# Replacements in a minibinder against D,D-heptose 1,7-bisphosphate phosphatase

Target, the phosphatase from Clostridiaceae: MTKRAVFLDRDGTLIVDHGYIHKPSQVELLPGVIEALIKLKTFGFELIIISNQSGIGRGFFTKKEVDHVNQHLYNLLISHKIKLTGIYYCPHHPDDKCTCRKPEPGLLLQALSEHKIDAKKSYFVGDKLTDVQAAIAAGVQPVLLSRDNVSTHTIPIIIVDSLLKFTKVIKQEDF

Starting binder, 65 residues: MSKEEMREFLKREVIELAEIEKELQEKKKSGKVSKEEAKEITKIIKKLLKIILELIKLSAEYDDR

The predicted pose of the binder on its target:
């Protein structure tokens, strides 16, 4: 059996990007996120967060602080009947030249393997080109959030103005 | 120009390339552009996209120093 996933950036995709978020009180869901995630679960997708948290490697906050933020987000989504399949993040300083910081595909590849997910049937949604590059490198379909809606089948990037709009695009192509 | 500003500029360029490709496919279907012309232009668009994504990769290696 092959599973499919929607991989999600955290900051700027699920929650407001306040920069170097390190406290649960800083978690603020973007409009329409709950409705969109419910729809994606209904479509049968696993939901997995992939994020860069270089504030750890930079010494701005700790792994424990990031884990508290992520646990708060997880509990918030559970209160809306949304269970995440996984949460992955890269803690490294950019100078570490690791294989997990986006645009490197390492975390996507790890999640695909651990959860036995078919990359070709899966999407990575983010608001930055580093997300798009990581998706392409992992063989996952990139979805770029922007203020514009542009979709062509010959360019391998879905461009939509919201996660909710994305759910409408893929629903039409379910068959 | 900051690296974040450069990344936002490149993001707008990716969106514009996607819009150009969409318009090109519409012109191909209406007969305003031949199949061969559309194929060559799409090849150039894909090459430009690859260059932009490589620039994003390089910028991330030097970001946040």
């Amino acid at each position: 059996m092959t599973k499919r996933a929607v991989f999600l950036d955290r900051d700027g995709t699920l929650i407001v990007d306040h920069g170097y978020i390190h406290k649960p009180s800083q978690v603020e869901l973007l409009p329409g996120v709950i409705e969109a995630l419910i729809k994606l679960k209904t479509f049968g997708f696993e939901l997995i967060i992939i994020s860069n948290q270089s504030g750890i490697g930079r010494g701005f906050f700790t792994k424990k602080e990031v884990d508290h933020v992520n646990q708060h987000l997880y509990n918030l989504l559970i209160s809306h009947k949304i269970k995440l399949t996984g949460i992955y993040y890269c803690p490294h300083h950019p100078d570490d030249k690791c294989t997990c910081r986006k645009p490197e595909p390492g975390l996507l590849l790890q999640a695909l393997s651990e959860h036995k997910i078919d990359a070709k049937k899966s999407y990575f949604v983010g608001d930055k080109l580093t997300d798009v590059q990581a998706a392409i490198a992992a063989g996952v379909q990139p979805v770029l959030l922007s203020r514009d809606n542009v979709s062509t089948h010959t360019i391998p990037i879905i461009i939509v103005d919201s996660l909710l709009k994305f759910t409408k695009v893929i629903k039409q192509e379910d068959f | 120009m900051s690296k974040e500003e450069m990344r936002e500029f490149l993001k707008r360029e990716v969106i514009e390339l996607a819009e150009i490709e969409k318009e090109l496919q519409e012109k191909k279907k209406s007969g305003k552009v031949s199949k061969e012309e559309a194929k060559e232009i799409t090849k150039i668009i894909k090459k430009l996209l690859k260059i932009i994504l490589e620039l994003i990769k390089l910028s991330a290696e030097y970001d946040d120093r």

The binder presents two helices and a C-terminal tail. Helix 1 faces target Asp127, Leu129 and the strand and loop from Leu144 to Ile159. Helix 2 runs from target Thr154 past Leu129 and Thr130 to Pro103, and the tail lies near target Arg58. All structures and outcomes here are computed, and none is measured. Each mutant is built on and compared with the incumbent, the best design so far.

## 1. V14I and D63N

Binder Val14, in helix 1, rests on target Leu129, while Asp63 in the tail grazes target Arg58, Pro94 and Arg101. Relative to the starting design, this mutant is predicted to bind worse and is dropped.

No reliable pose emerges. Isoleucine may crowd Leu129, or asparagine may forfeit an attraction to the arginines; the two effects cannot be separated.

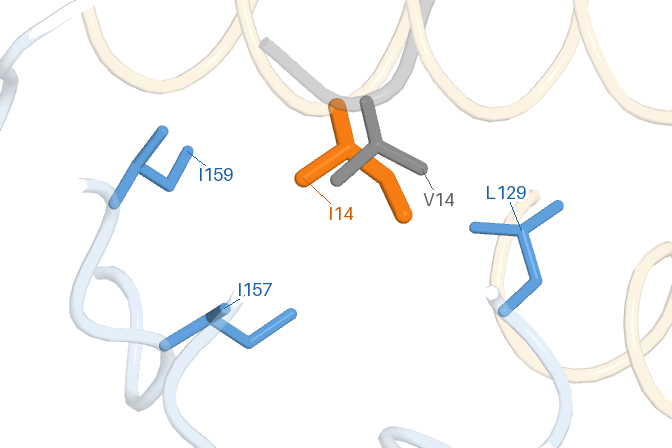
V14I near target Leu129, Ile157 and Ile159, with the old side chain in gray, the new one in orange and target residues in blue. Here and below, any dashes link polar atoms that lie close in one sampled model; only those that persist from model to model count as bonds in the text.

## 2. L49F

Binder Leu49, in helix 2, contacts target Ile157. This replacement tends to improve predicted binding, and the mutant becomes the incumbent.

Phe49 reaches target Ile136, Ile155 and Pro156 as well as Ile157, so the ring plausibly covers more of this nonpolar patch. Binder Glu21 also gains hydrogen bonds to the backbone of target Thr154 and Ile155.

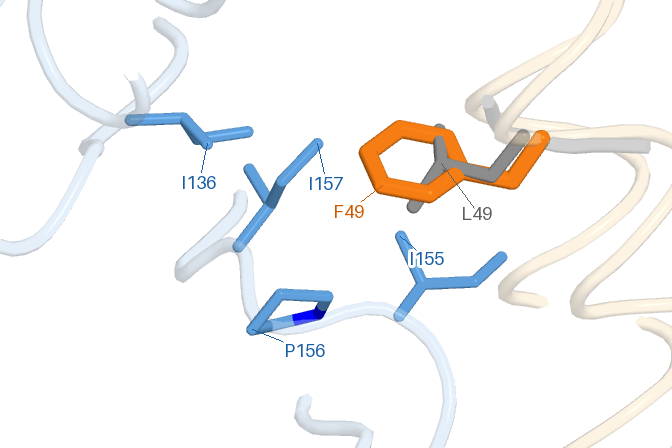
L49F beside target Ile136, Ile155, Pro156 and Ile157.

## 3. K11W

Binder Lys11, in helix 1, hydrogen-bonds to the backbone of target Asp127 and Leu145 and lies against Leu129 and Leu144. If the binder takes on K11W, its engagement is expected to be severely impaired, so lysine stays.

The mutant has no dependable pose. Lysine offers a slim hydrocarbon stem and an amine that can reach backbone carbonyls, a combination that a rigid indole probably cannot reproduce.

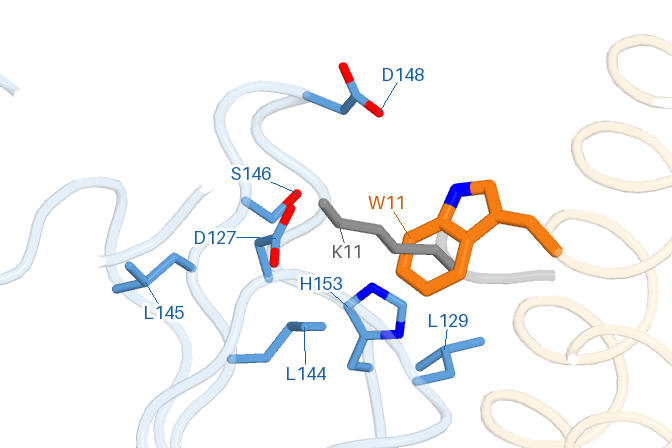
K11W among target Asp127, Leu129, Leu144 and Leu145.

## 4. E21D and T42E

Binder Glu21, in helix 1, touches target Thr152 and hydrogen-bonds to Thr154 and the Ile155 backbone. Binder Thr42, in helix 2, also touches Thr154. The mutant's predicted affinity is much higher than the incumbent's, and both replacements carry forward.

Asp21 bonds to the backbone of target His153 and Thr154 and to the Thr154 side chain, while binder Gln25 gains contact with His153. Glu42 still rests on Thr154. The shorter carboxylate may fit this loop more snugly, though neither replacement is tested alone.

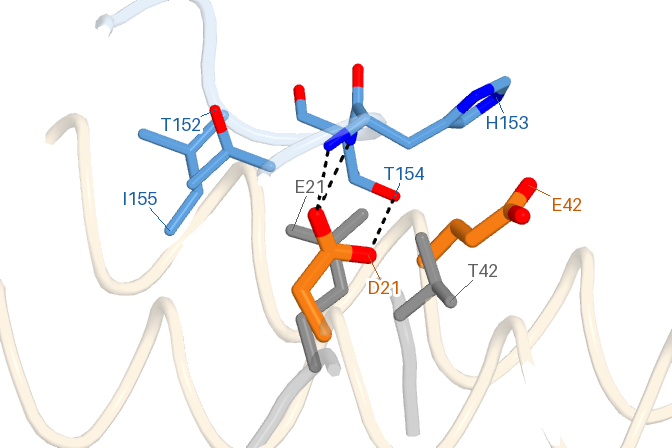
E21D and T42E beside target Thr152, His153, Thr154 and Ile155.

## 5. A18G

Binder Ala18, in helix 1, sits against target Val150. With A18G in place, modelled binding stays about level, and the incumbent is retained.

Gly18 only skims the loop, but binder Asp21 gains contact with target His153 and a hydrogen bond to the Ile155 backbone. These gains may offset the lost methyl group and glycine's usual cost to a helix.

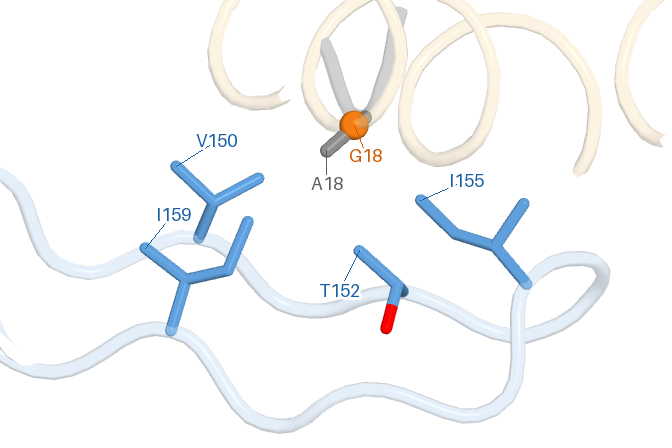
A18G near target Val150, Thr152, Ile155 and Ile159.

## 6. E42L and D64G

Binder Glu42 leans on target Thr154, and tail residue Asp64 has no lasting partner in the incumbent. The prediction places this mutant below the incumbent, and it is set aside.

Leu42 keeps the Thr154 contact, but binder Ile45 loses its own, and Gly64 merely brushes target Pro94. Looser packing around Thr154 or a floppier tail could be responsible.

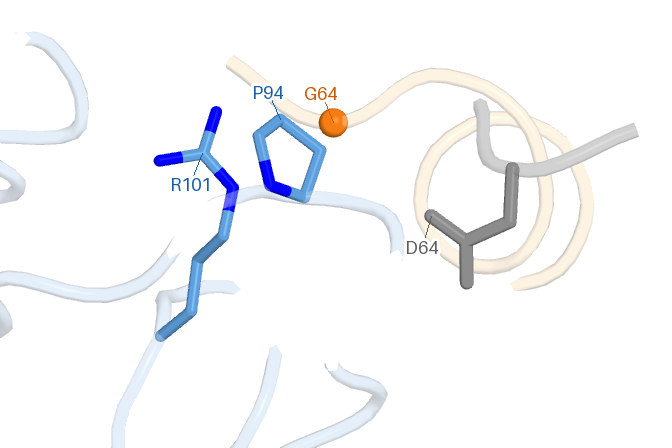
D64G near target Pro94 and Arg101, with the old binder laid onto the new pose.

## 7. I15V and L53M

Binder Ile15, in helix 1, touches target Ser146 and Asp148, and Leu53, in helix 2, touches target Gln133. Relative to the incumbent, this mutant is predicted to bind better, and both replacements are kept.

Val15 meets target Asp148 and Ile159. Met53 adds Val132 to its Gln133 contact, and binder Lys57 now reaches Gln133 too. Each replaced position picks up a nonpolar partner, so either could supply the benefit.

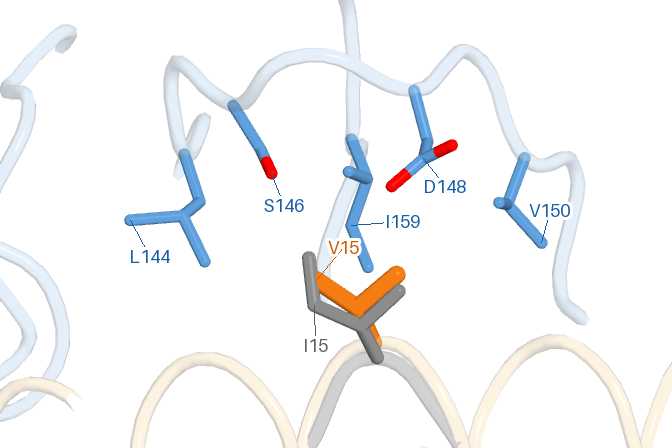
I15V near target Leu144, Ser146, Asp148 and Ile159.

## 8. V14E and E61N

Binder Val14 rests on target Leu129, while Glu61, late in helix 2, hardly reaches target Lys97. This pair tends to worsen predicted binding greatly and is discarded.

No trustworthy pose is found. Burying a carboxylate against leucine is the likelier cause, since the charge would shed water without gaining a partner, but E61N may contribute.

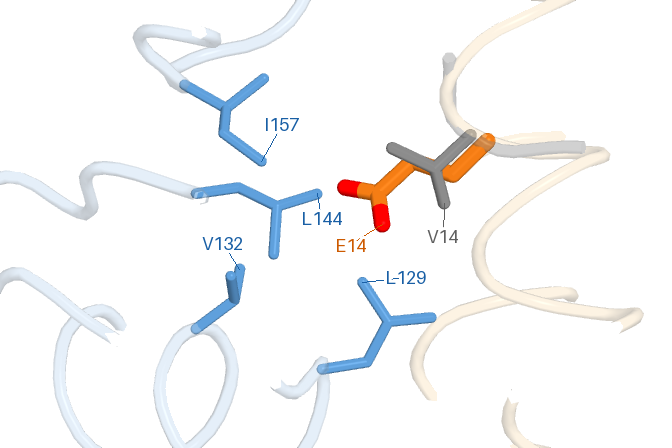
V14E near target Leu129, Val132, Leu144 and Ile157, with the mutant laid onto the earlier design's pose.

## 9. A18G and K22Q

Binder Ala18 contacts target Val150, and Lys22, one helical turn along, grazes target Ser151. If the binder takes on both replacements, its engagement is expected to be enhanced. This mutant is the new incumbent.

Gln22 lies against Ser151 and hydrogen-bonds to its backbone. Binder Asp21 gains the same contacts as in mutant 5, while Val15 leaves target Asp148. Because A18G alone was neutral in an earlier background, the glutamine probably makes the difference, perhaps helped by the room glycine leaves.

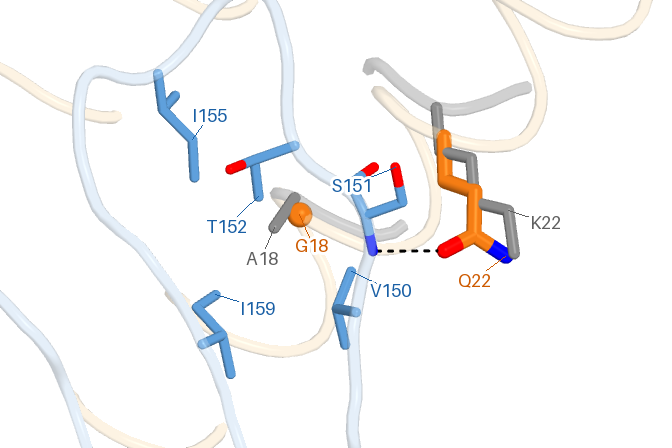
A18G and K22Q along target Val150, Ser151 and Thr152.

## 10. K3A

Binder Lys3, at the start of helix 1, makes no persistent target contact. The mutant's computed affinity is higher than the incumbent's, so K3A carries forward.

Ala3 makes no such contact either, and the interface does not explain the gain.

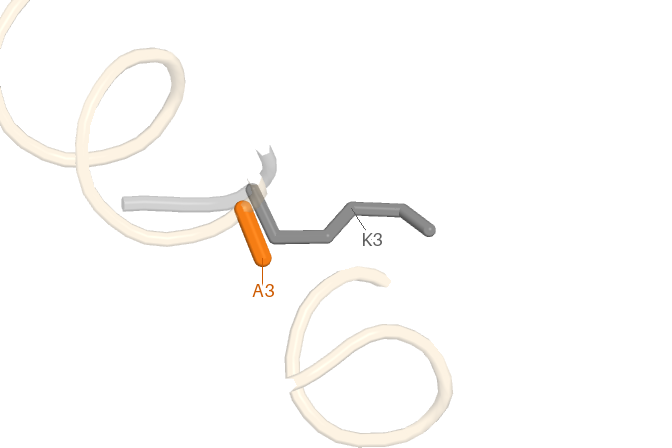
K3A, with no target residue close enough to be drawn.

## 11. E4M and K11L

Binder Glu4, in helix 1, brushes target Lys128. Binder Lys11 bonds to the backbone of target Asp127 and Leu145 and touches Leu129, Leu144 and Ser146. With these replacements in place, predicted binding falls, and the incumbent stands.

Met4 finds no stable partner. Leu11 keeps the contacts with Leu129 and Leu144 but cannot make the hydrogen bonds. Taken with K11W, this suggests that the amine matters, although E4M may share the cost.

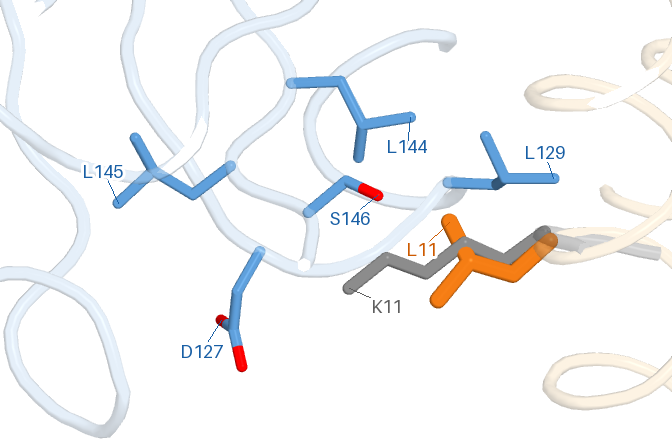
K11L among target Asp127, Leu129, Leu144, Leu145 and Ser146.

## 12. F49A and I56V

Binder Phe49 covers target Ile136, Ile155, Pro156 and Ile157, and Ile56, also in helix 2, contacts target Leu129 and Thr130. The prediction places this mutant roughly level with the incumbent, which is kept.

Ala49 loses the patch, Val56 retains both partners, and binder Arg7 gains contact with Thr130. These contacts do not readily explain why losing the ring costs so little. Despite its earlier benefit, Phe49 appears dispensable in this combination.

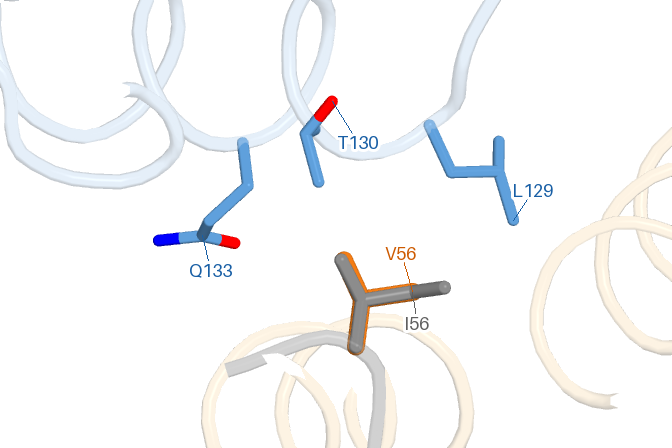
I56V beside target Leu129, Thr130 and Gln133.

## 13. E19N

Binder Glu19, in helix 1, touches target Val150 and sits near the like charge of Asp148. Relative to the incumbent, the E19N mutant is predicted to bind about the same and is not adopted.

Asn19 removes the charge pairing but scarcely reaches Val150. The repulsion may be weak, or its relief may be balanced by the lost packing.

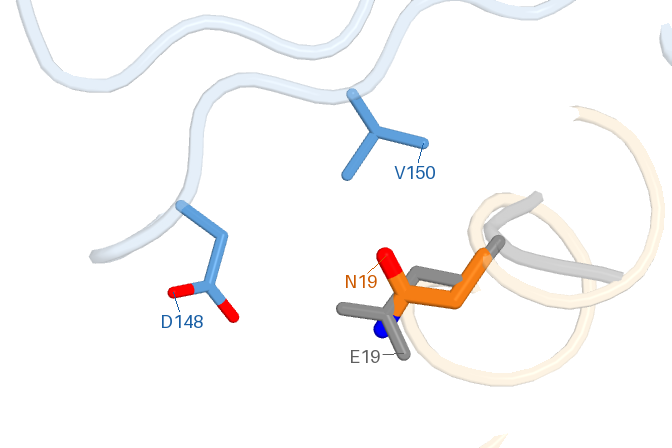
E19N near target Asp148 and Val150.

## 14. D21Q and Q22H

Binder Asp21 hydrogen-bonds to the backbone of target His153, Thr154 and Ile155 and to the Thr154 side chain. Binder Gln22 bonds to the Ser151 backbone. This pair tends to weaken modelled binding sharply, and neither replacement is kept.

The pose shifts. Gln21 retains only the Ile155 bond, His22 bonds to the His153 backbone instead of Ser151, and binder Gln25 loses His153 and Thr154. New packing elsewhere does not appear to compensate. The loop seems to prefer a short carboxylate at position 21, though Q22H may also disturb it.

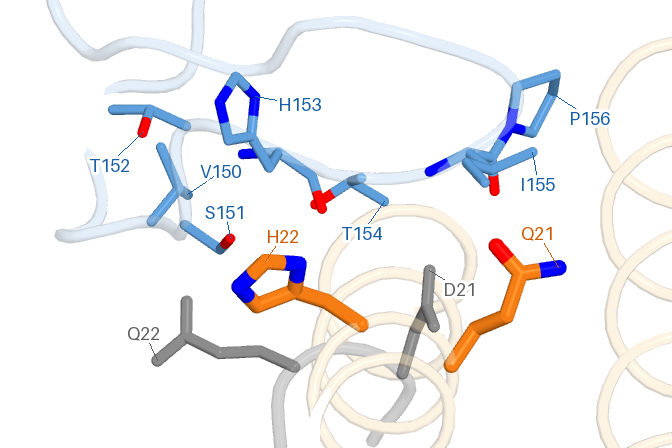
D21Q and Q22H along target Ser151, His153, Thr154 and Ile155.

## 15. E19K

Binder Glu19 still lies against target Val150 and close to Asp148. If the binder takes on E19K, its engagement is expected to be roughly preserved. The incumbent remains.

Lys19 keeps Val150 and forms a salt bridge with Asp148, while binder Arg65 loses its bridge to target Asp95. With acidic, neutral and basic residues faring alike, charge at position 19 seems to matter little, perhaps because water screens it.

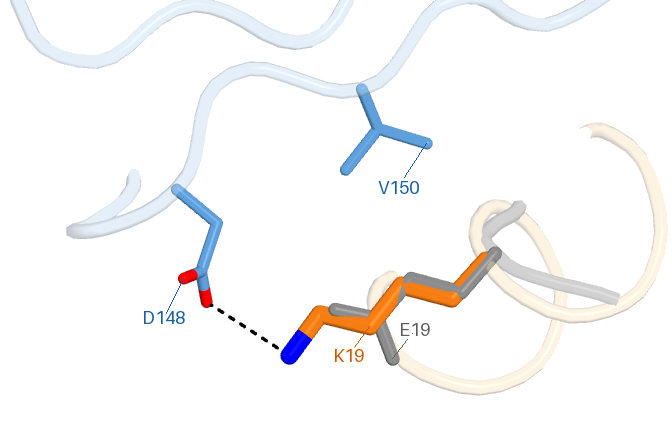
E19K beside target Asp148 and Val150.

## 16. F49Q

Binder Phe49 lies on target Ile136, Ile155, Pro156 and Ile157. The mutant's predicted affinity is far lower than the incumbent's, so phenylalanine stays.

No convincing pose results. Since alanine was tolerated alongside I56V, losing the ring is probably not the whole cause. Pressing a polar amide into a nonpolar patch may cost more than leaving it uncovered.

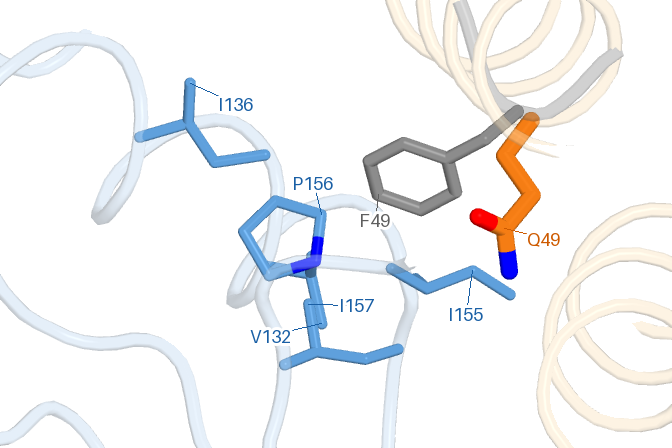
F49Q near target Val132, Ile136, Ile155, Pro156 and Ile157, with the mutant laid onto the earlier design's pose.

## The final design and what the target favors

The best design overall is mutant 10: MSAEEMREFLKREVVELGEIDQELQEKKKSGKVSKEEAKEIEKIIKKLFKIIMELIKLSAEYDDR

It carries K3A, I15V, A18G, E21D, K22Q, T42E, L49F and L53M. It is predicted to bind far better than the starting design, with a confidently modelled interface.

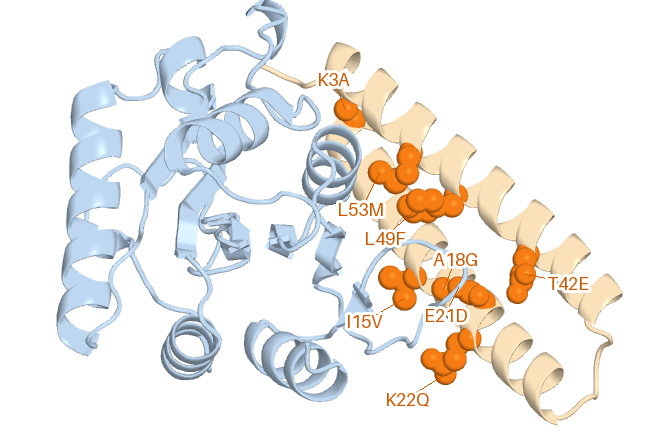
The final complex, with the target in pale blue, the binder in pale orange and side chains that differ from the start as orange spheres.

The predictions favor polar groups that reach the target's backbone. Binder Lys11 serves target Asp127 and Leu145, while a short carboxylate at binder position 21 and glutamines at 22 and 25 engage the target loop from Ser151 to Ile155.

They also favor nonpolar packing: binder Val14 and Ile56 on target Leu129, Met53 on Val132 and Gln133, and Phe49 on the patch around Ile157, although that ring is not indispensable. Binder position 19 accepts either charge, and position 18 tolerates glycine.

The predictions argue most directly against tryptophan at binder position 11 and glutamine at 49. With less certainty, because these come from paired replacements, they discourage leucine at 11, added bulk or charge at 14, and a longer side chain at 21.